The target was the bacterial pyrroloquinoline quinone biosynthesis peptide chaperone PqqD.

Target sequence: MTTPHATPQAIPRLRRGVRCAYDRTRDTDVVLFPEGVLLLNPTASAVLDACDGATSIAAITHTLATEFHGVQATDILDLLTRLAARRVVDLD

Starting antibody Fv, numbered sequentially along each chain: VH: EVQLVQSGAEVKKPGSSVKVSCKASGGTFREFAISWVRQAPGQGLEWMGGIIISSGTTNYAQKFQGRVTITADESTSTAYMELSSLRSEDTAVYYCARKNKEDPFYFDSWGQGTLVTVSS VL: NFMLTQPHSVSESPGKTVTISCTRSSGRIGGKLLYWYQQRPGSAPTTVIYRGRKRPSGVPDRFSGSIDSSSNSASLTISGLKTEDEADYYCQSFDAVKAVFVFGGGTKLTVL

Predicted structure:
Amino acid sequence: MTTPHATPQAIPRLRRGVRCAYDRTRDTDVVLFPEGVLLLNPTASAVLDACDGATSIAAITHTLATEFHGVQATDILDLLTRLAARRVVDLD
Amino acid sequence: EVQLVQSGAEVKKPGSSVKVSCKASGGTFREFAISWVRQAPGQGLEWMGGIIISSGTTNYAQKFQGRVTITADESTSTAYMELSSLRSEDTAVYYCARKNKEDPFYFDSWGQGTLVTVSS
Amino acid sequence: NFMLTQPHSVSESPGKTVTISCTRSSGRIGGKLLYWYQQRPGSAPTTVIYRGRKRPSGVPDRFSGSIDSSSNSASLTISGLKTEDEADYYCQSFDAVKAVFVFGGGTKLTVL
Repeated sequence: MTTPHATPQAIPRLRRGVRCAYDRTRDTDVVLFPEGVLLLNPTASAVLDACDGATSIAAITHTLATEFHGVQATDILDLLTRLAARRVVDLD
Repeated sequence: EVQLVQSGAEVKKPGSSVKVSCKASGGTFREFAISWVRQAPGQGLEWMGGIIISSGTTNYAQKFQGRVTITADESTSTAYMELSSLRSEDTAVYYCARKNKEDPFYFDSWGQGTLVTVSS
Repeated sequence: NFMLTQPHSVSESPGKTVTISCTRSSGRIGGKLLYWYQQRPGSAPTTVIYRGRKRPSGVPDRFSGSIDSSSNSASLTISGLKTEDEADYYCQSFDAVKAVFVFGGGTKLTVL
């Protein structure tokens, strides 16, 4: 079974069962999903929040690059490829 | 230790423009991202837009697109917000605010605010 | 874009505890993109909580933040209330699709 690679045209959507929770052991908020737990920095959290099933990765990338210094498209594609591999998001 | 000092209060007529300044001290101004947030009397905070100083890139809230212009002058460490075609509902206190450097999703320094009153 | 809804006002006596809610109207509330500001009358806002739970230097530990994903809301809790805590409080987040900073409507805290 191959994990799809993110492309700029893909339209990511958050999978069912993904939620925020407080992790007492790590003393931080984490993202829970059926297969595990994620620790995301604020920028990665913003990318995940934009996975609404209606916005392409290219549009997400453009939006973040106009607002924040140092955003690179390759980093966002890599992040979403990894999240798809872990079944946190679906790529169209 | 970042401080943001804004220009003084202004009284304007409908249809005119206002330009508010925000002078930064402490830190390296070129590395800043400055936003403008307004607050009408008795109302909440409303984000208007911002600028990344190093690149000059601006982003404006849709409500203000076409009426607001945000600029910066590195030689004076000053950001500016100009709002044109003023209406009475533009009466507000206008704040400049700096995005936090490590977490750019919030504002860690605020100017003292500039009251702009629009009346005929 | 989404909205952040806060109660218009809350009140409580000195020494007691108050909780101010902040509910996100659409999409999932993210614990790392939720911030709280205090605004005293006539003053600019100041940050009291960042990343949902963390306090900047100088903010007393009686201020705390939390996220409840089941109600899609955040809370600011102020324990041991003091009269100087009387202020307006705003939550804030970022809409990553629209690239806009979103503030809650604000909550006036009265310390009786």

All structures, and all judgments of whether a swap helped, hurt or preserved binding, were computed rather than measured.

## Mutant 1: VH Phe105Asp

VH Phe105, in CDR-H3, rested against the target's Pro42, Thr43, Ala46 and Phe68. Swapping it for aspartate likely made the Fv a far looser binder than the starting design.

The mutant could not be placed reliably on the target. Presumably a small, charged carboxylate was a poor substitute for an aromatic ring on this largely nonpolar patch. The starting sequence remained the working design.

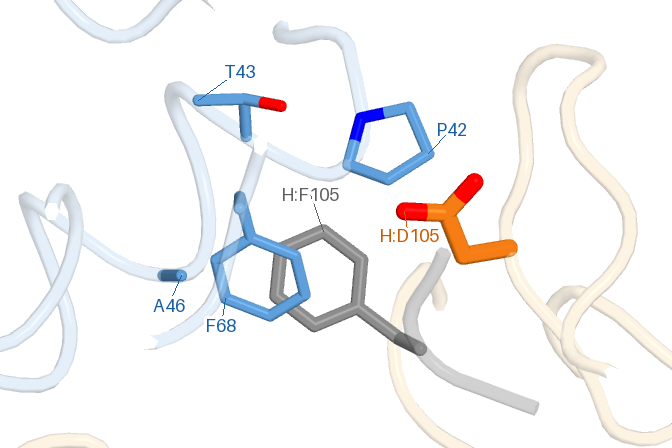
VH Phe105Asp overlaid on the earlier pose, with the old side chain gray, the new one orange, and target Pro42, Thr43, Ala46 and Phe68 blue. The close-ups each come from a single predicted structure, whose polar contacts are dashed; some don't hold up in repeat predictions, and the text doesn't count them.

## Mutant 2: VH Thr57Ala

In CDR-H2, VH Thr57 lay against target Thr66. The alanine mutant's predicted grip was much looser than before, and the swap was dropped.

No dependable binding pose emerged. Removing threonine's hydroxyl and methyl may have cost packing or altered the loop, but such a modest contact hardly explained so large a loss.

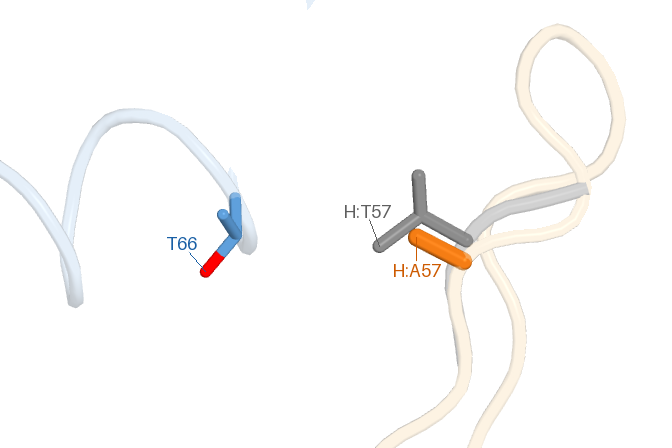
VH Thr57Ala beside target Thr66.

## Mutant 3: VL Lys32Leu

VL Lys32, in CDR-L1, hydrogen-bonded to target Thr28. Given leucine there, the mutant was expected to surpass the working design in binding, and it took its place.

The leucine settled against target Asp29, Leu40 and Asn41. Meanwhile, VL Arg53 stopped packing against target Asp29 but kept the salt bridge, and VL Ser69 lost its hydrogen bond to the backbone of target Cys20. Burying a compact hydrophobic side chain probably outweighed these losses and that of the lysine's hydrogen bond.

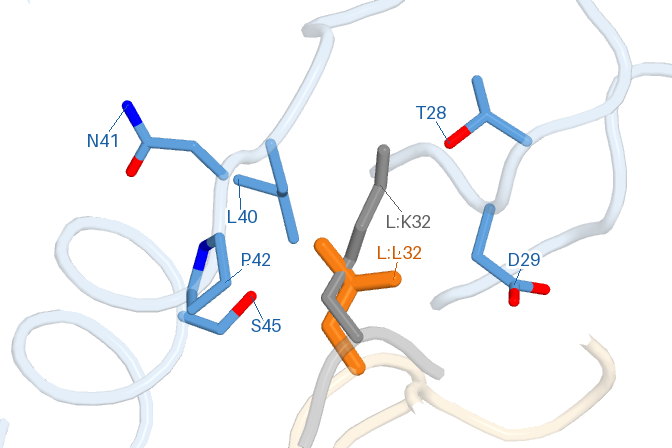
VL Lys32Leu among target Thr28, Asp29, Leu40, Asn41, Pro42 and Ser45.

## Mutant 4: VL Arg53Lys

VL Arg53, in CDR-L2, leaned on target Tyr22 and formed a salt bridge with target Asp29. Lysine was modeled here and appeared to impair binding, so arginine stayed.

The lysine still touched target Tyr22, added a hydrogen bond to it, and paired with target Asp27 instead. Positive charge alone was apparently not enough, perhaps because arginine's broad, flat guanidinium better suited a tyrosine flanked by acids.

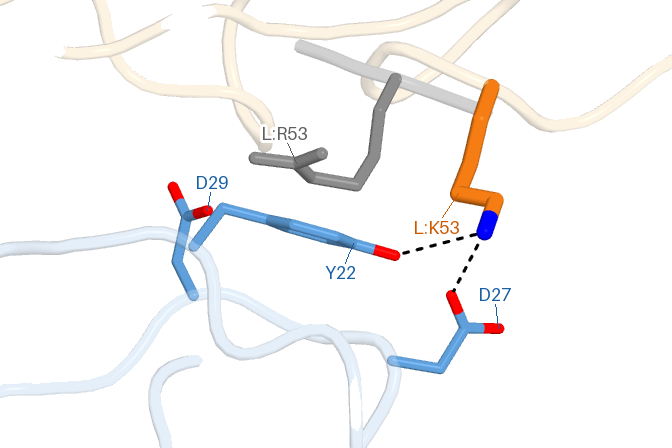
VL Arg53Lys with target Tyr22, Asp27 and Asp29.

## Mutant 5: VH Pro104Trp

VH Pro104, in CDR-H3, contacted target Phe68. Relative to the working design, tryptophan was predicted to give a roughly equivalent binder, and it was not kept.

The indole spread across target Glu67, Phe68 and His69, while VL Arg53 gained a hydrogen bond to target Tyr22. The extra contact may have only offset the loss of proline's restraint on the loop.

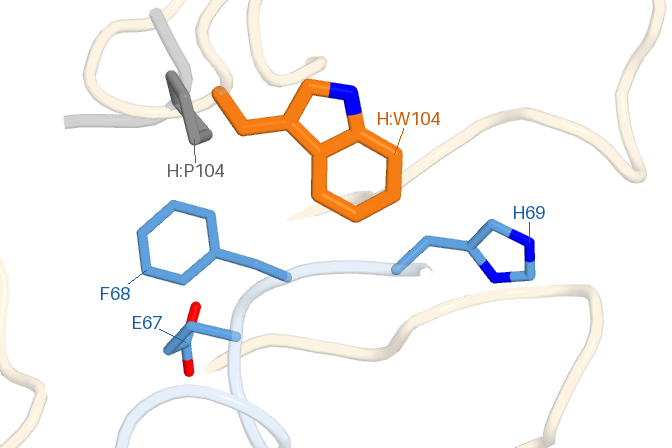
VH Pro104Trp next to target Glu67, Phe68 and His69.

## Mutant 6: VH Lys99His

VH Lys99, in CDR-H3, made a salt bridge with target Glu67. Histidine likely left binding neither tighter nor looser, and the working design kept lysine.

The histidine only grazed target Glu67, but VL Phe101 came to rest against that residue. Either this packing compensated, or the salt bridge was worth little, as is common for ion pairs exposed to water.

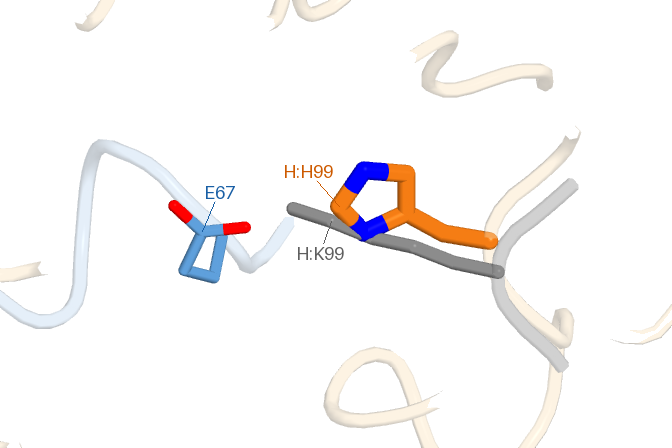
VH Lys99His near target Glu67.

## Mutant 7: VL Ala96His

In CDR-L3, VL Ala96 sat against target Ala46. With histidine there, the computed grip was looser than before, so alanine was retained.

The histidine reached target Ala50 and Thr55 and hydrogen-bonded to target Asp52, while its backbone bonded to target Thr63. VH Pro104 and Phe105 picked up target Glu67, and VL Leu33 picked up target Asp49. However, VH Phe105 and VL Leu33 both left target Pro42, and VL Leu32 left target Asn41. The larger side chain seemingly shifted the interface, trading useful nonpolar packing for less valuable contacts.

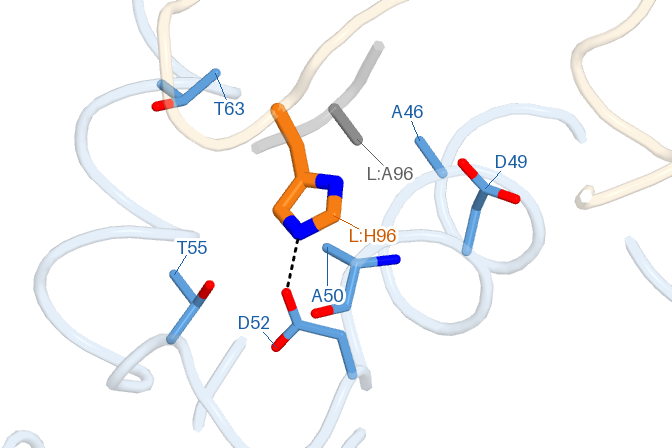
VL Ala96His amid target Ala46, Asp49, Ala50, Asp52, Thr55 and Thr63.

## Mutant 8: VH Pro104Ile

VH Pro104, still against target Phe68, was next swapped for isoleucine. This mutant was expected to fall short of the working design in binding and was set aside.

Isoleucine touched target Glu67 and Phe68 but, unlike tryptophan, missed His69. It may have given up proline's rigidity without adding enough surface in return.

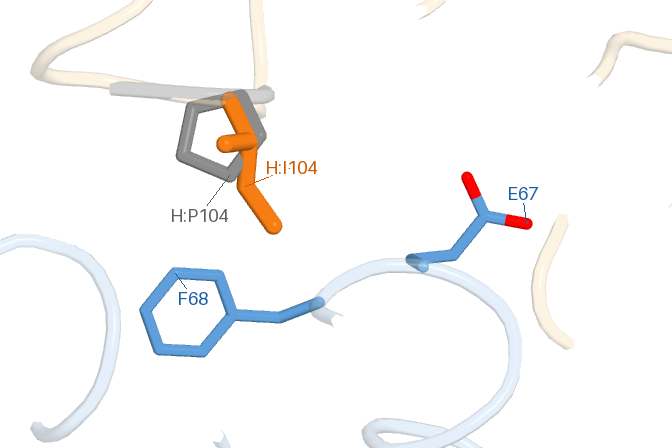
VH Pro104Ile alongside target Glu67 and Phe68.

## Mutant 9: VL Val97Thr

VL Val97, in CDR-L3, touched target Ala50. When threonine was modeled, binding appeared essentially unaffected, and valine stayed.

The threonine kept that contact, probably because the two side chains have similar shapes. Elsewhere, VL Ser69 regained its hydrogen bond to the backbone of target Cys20, and VL Leu32 lost contact with target Asn41.

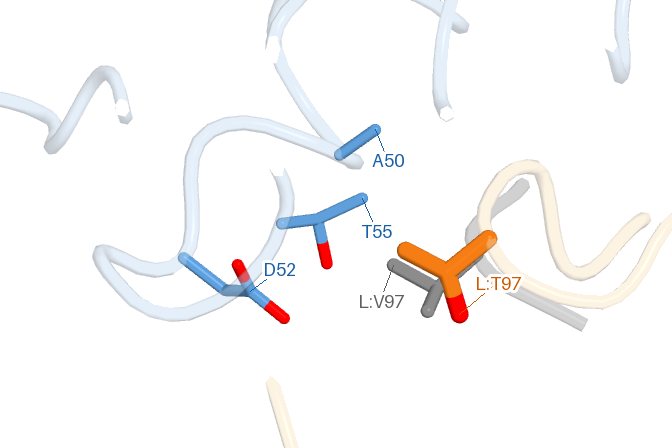
VL Val97Thr with target Ala50, Asp52 and Thr55.

## Mutant 10: VL Leu33Gly

VL Leu33, in CDR-L1, covered Pro42, Ser45 and Ala46 on a target helix. Glycine was predicted to make the Fv a far poorer binder than the working design and was rejected.

The glycine merely brushed target Asp49, and VL Leu32 slipped off target Asn41. Removing the side chain probably left a gap over the helix and made the loop more flexible.

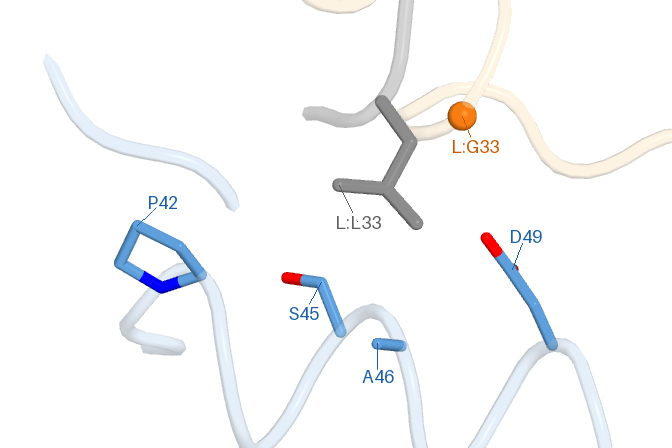
VL Leu33Gly facing target Pro42, Ser45, Ala46 and Asp49.

## Mutant 11: VH Ser54Ile

VH Ser54, in CDR-H2, scarcely reached target His69. Isoleucine likely made the Fv a tighter binder, and this mutant became the working design.

The new side chain made fuller contact with target His69. That added nonpolar surface apparently mattered more than VL Leu32 losing target Asn41 and VL Leu33 losing target Pro42.

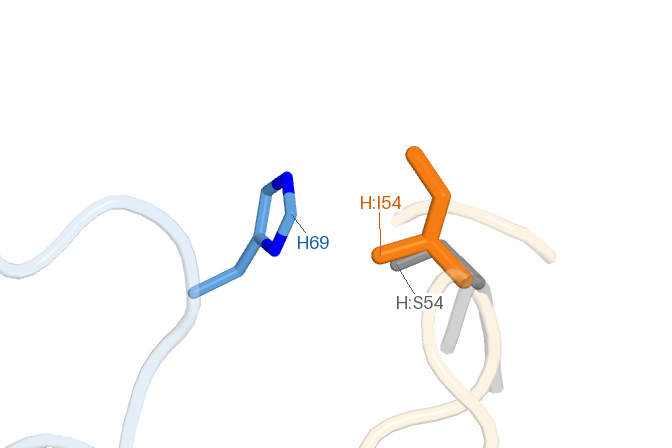
VH Ser54Ile beside target His69.

## Mutant 12: VL Gly30Arg

VL Gly30, in CDR-L1, made only glancing contact with target Cys20 and Asp49. The arginine mutant's modeled grip was tighter than before, so this swap was also carried forward.

The arginine lay along both residues and formed a salt bridge with target Asp49, as did VL Arg24. The backbones of VL Gly31 and Leu32 gained hydrogen bonds to target Asp29. In exchange, VH Asp103, VH Phe105 and VL Leu32 lost contact with target Pro42, Leu64 and Leu40, respectively. The gain plausibly came from matching the target's negative charge and anchoring CDR-L1.

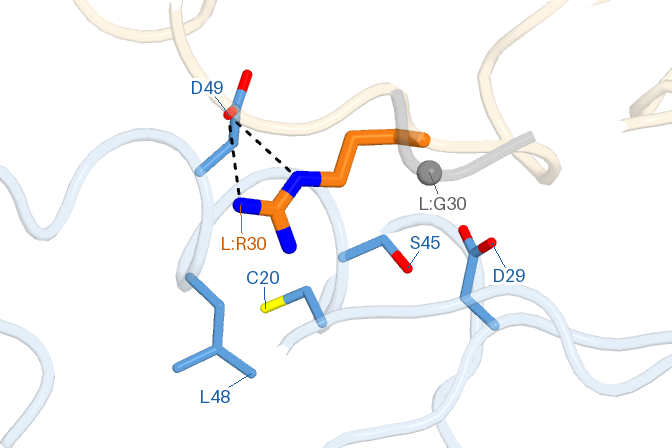
VL Gly30Arg, with the old binder overlaid on the new pose, near target Cys20, Asp29, Ser45, Leu48 and Asp49.

## Mutant 13: VL Arg51Met

VL Arg51, in CDR-L2, rested on target Pro42. Methionine gave a binder computed to be about equivalent to the working design, which kept arginine.

The methionine touched the same proline, suggesting that this position contributed through a long side chain's packing more than through charge.

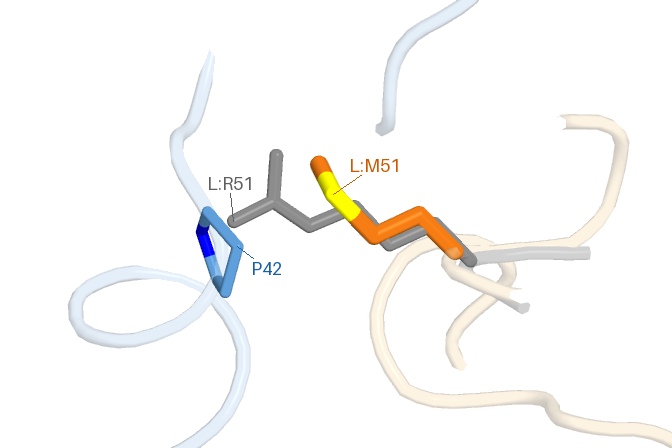
VL Arg51Met next to target Pro42.

## Mutant 14: VH Ile54Val

The recently added VH Ile54 lay against target His69. Trimming it to valine likely made binding neither tighter nor looser, and isoleucine remained.

Valine still reached that histidine. Either branched hydrophobic residue seemed able to supply the packing that serine had lacked.

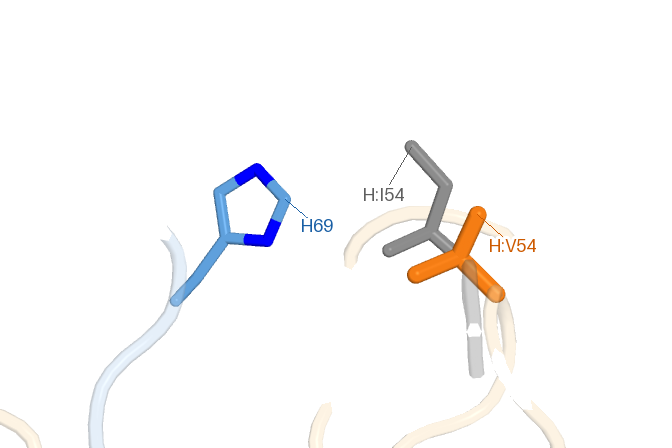
VH Ile54Val with target His69.

## Mutant 15: VL Arg28Ile

VL Arg28, in CDR-L1, contacted target Cys20. The isoleucine mutant's predicted grip was about the same as before, and the swap was not adopted.

Isoleucine preserved the contact, so the positive charge was probably dispensable here.

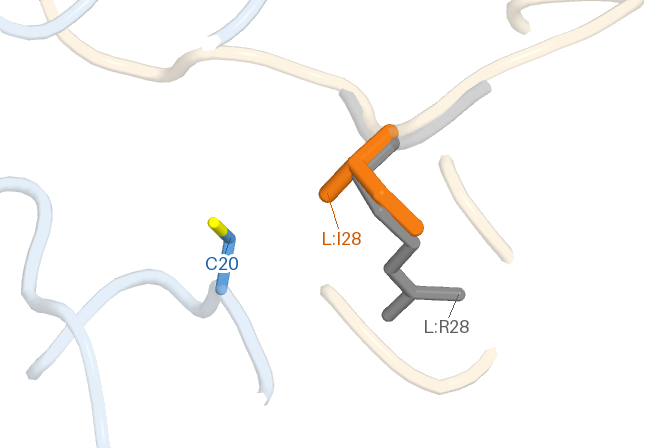
VL Arg28Ile near target Cys20.

## Mutant 16: VL Gly31Pro

The backbone of VL Gly31, in CDR-L1, hydrogen-bonded to target Asp29. Given proline, the mutant was expected to roughly equal the working design in binding, and glycine stayed.

Proline, which has no backbone NH to donate, packed against target Asp29 instead. VL Leu32 also lost its hydrogen bond there but regained target Leu40, and VL Arg30 traded target Cys20 for Leu48. VL Arg28 gained a hydrogen bond to the backbone of target Val18, while VL Arg53 lost a salt bridge to target Asp27, its partner by this stage. The gains and losses seemingly cancelled.

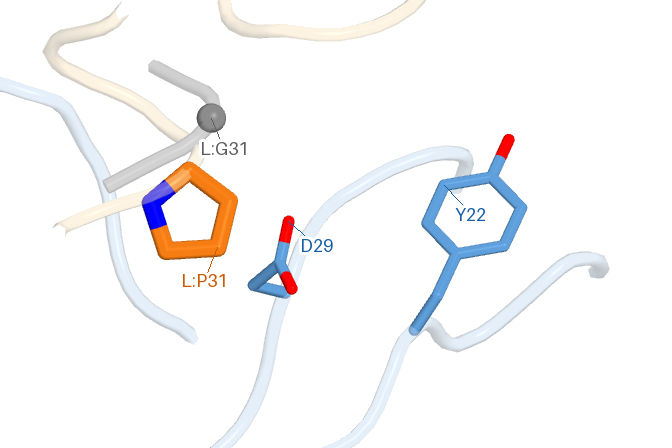
VL Gly31Pro alongside target Tyr22 and Asp29.

## The final design and what PqqD wanted

The best design was mutant 12, carrying VL Lys32Leu, VH Ser54Ile and VL Gly30Arg. It was predicted to bind far better than the starting Fv, with a confidently modeled interface.

Final sequence: VH: EVQLVQSGAEVKKPGSSVKVSCKASGGTFREFAISWVRQAPGQGLEWMGGIIIISGTTNYAQKFQGRVTITADESTSTAYMELSSLRSEDTAVYYCARKNKEDPFYFDSWGQGTLVTVSS VL: NFMLTQPHSVSESPGKTVTISCTRSSGRIRGLLLYWYQQRPGSAPTTVIYRGRKRPSGVPDRFSGSIDSSSNSASLTISGLKTEDEADYYCQSFDAVKAVFVFGGGTKLTVL

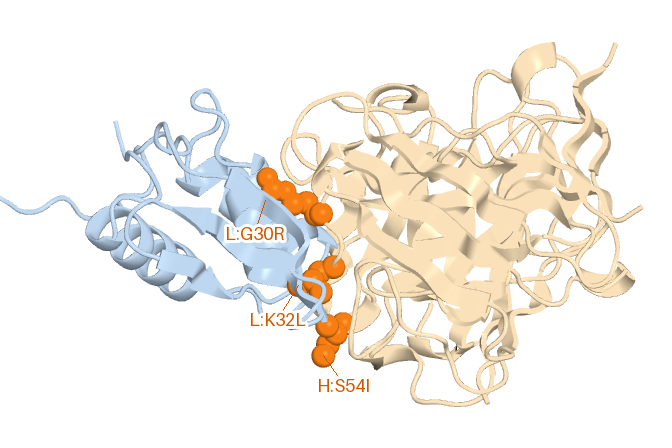
The whole final complex, with the target pale blue, the binder pale orange, and side chains that differ from the start as orange spheres.

The predictions favored a hydrophobic center, with aromatic VH Phe105 over target Pro42, Ala46 and Phe68, and VL Leu33 along target Pro42, Ser45 and Ala46. Around it, they favored leucine at VL 32, isoleucine or valine at VH 54 against target His69, and threonine at VH 57 against target Thr66. Arginine was preferred at VL 30, facing target Asp49, and at VL 53, beside target Tyr22 and its neighboring aspartates. VH 99 and VL 28, 31, 51 and 97 each tolerated the one alternative tried.

The predictions argued against putting an acid at VH 105, stripping down VL Leu33 or VH Thr57, replacing VL Arg53 with lysine, or enlarging VL Ala96 to histidine. At VH 104, they preferred proline or tryptophan to isoleucine. Extra contacts alone did not guarantee better predicted binding.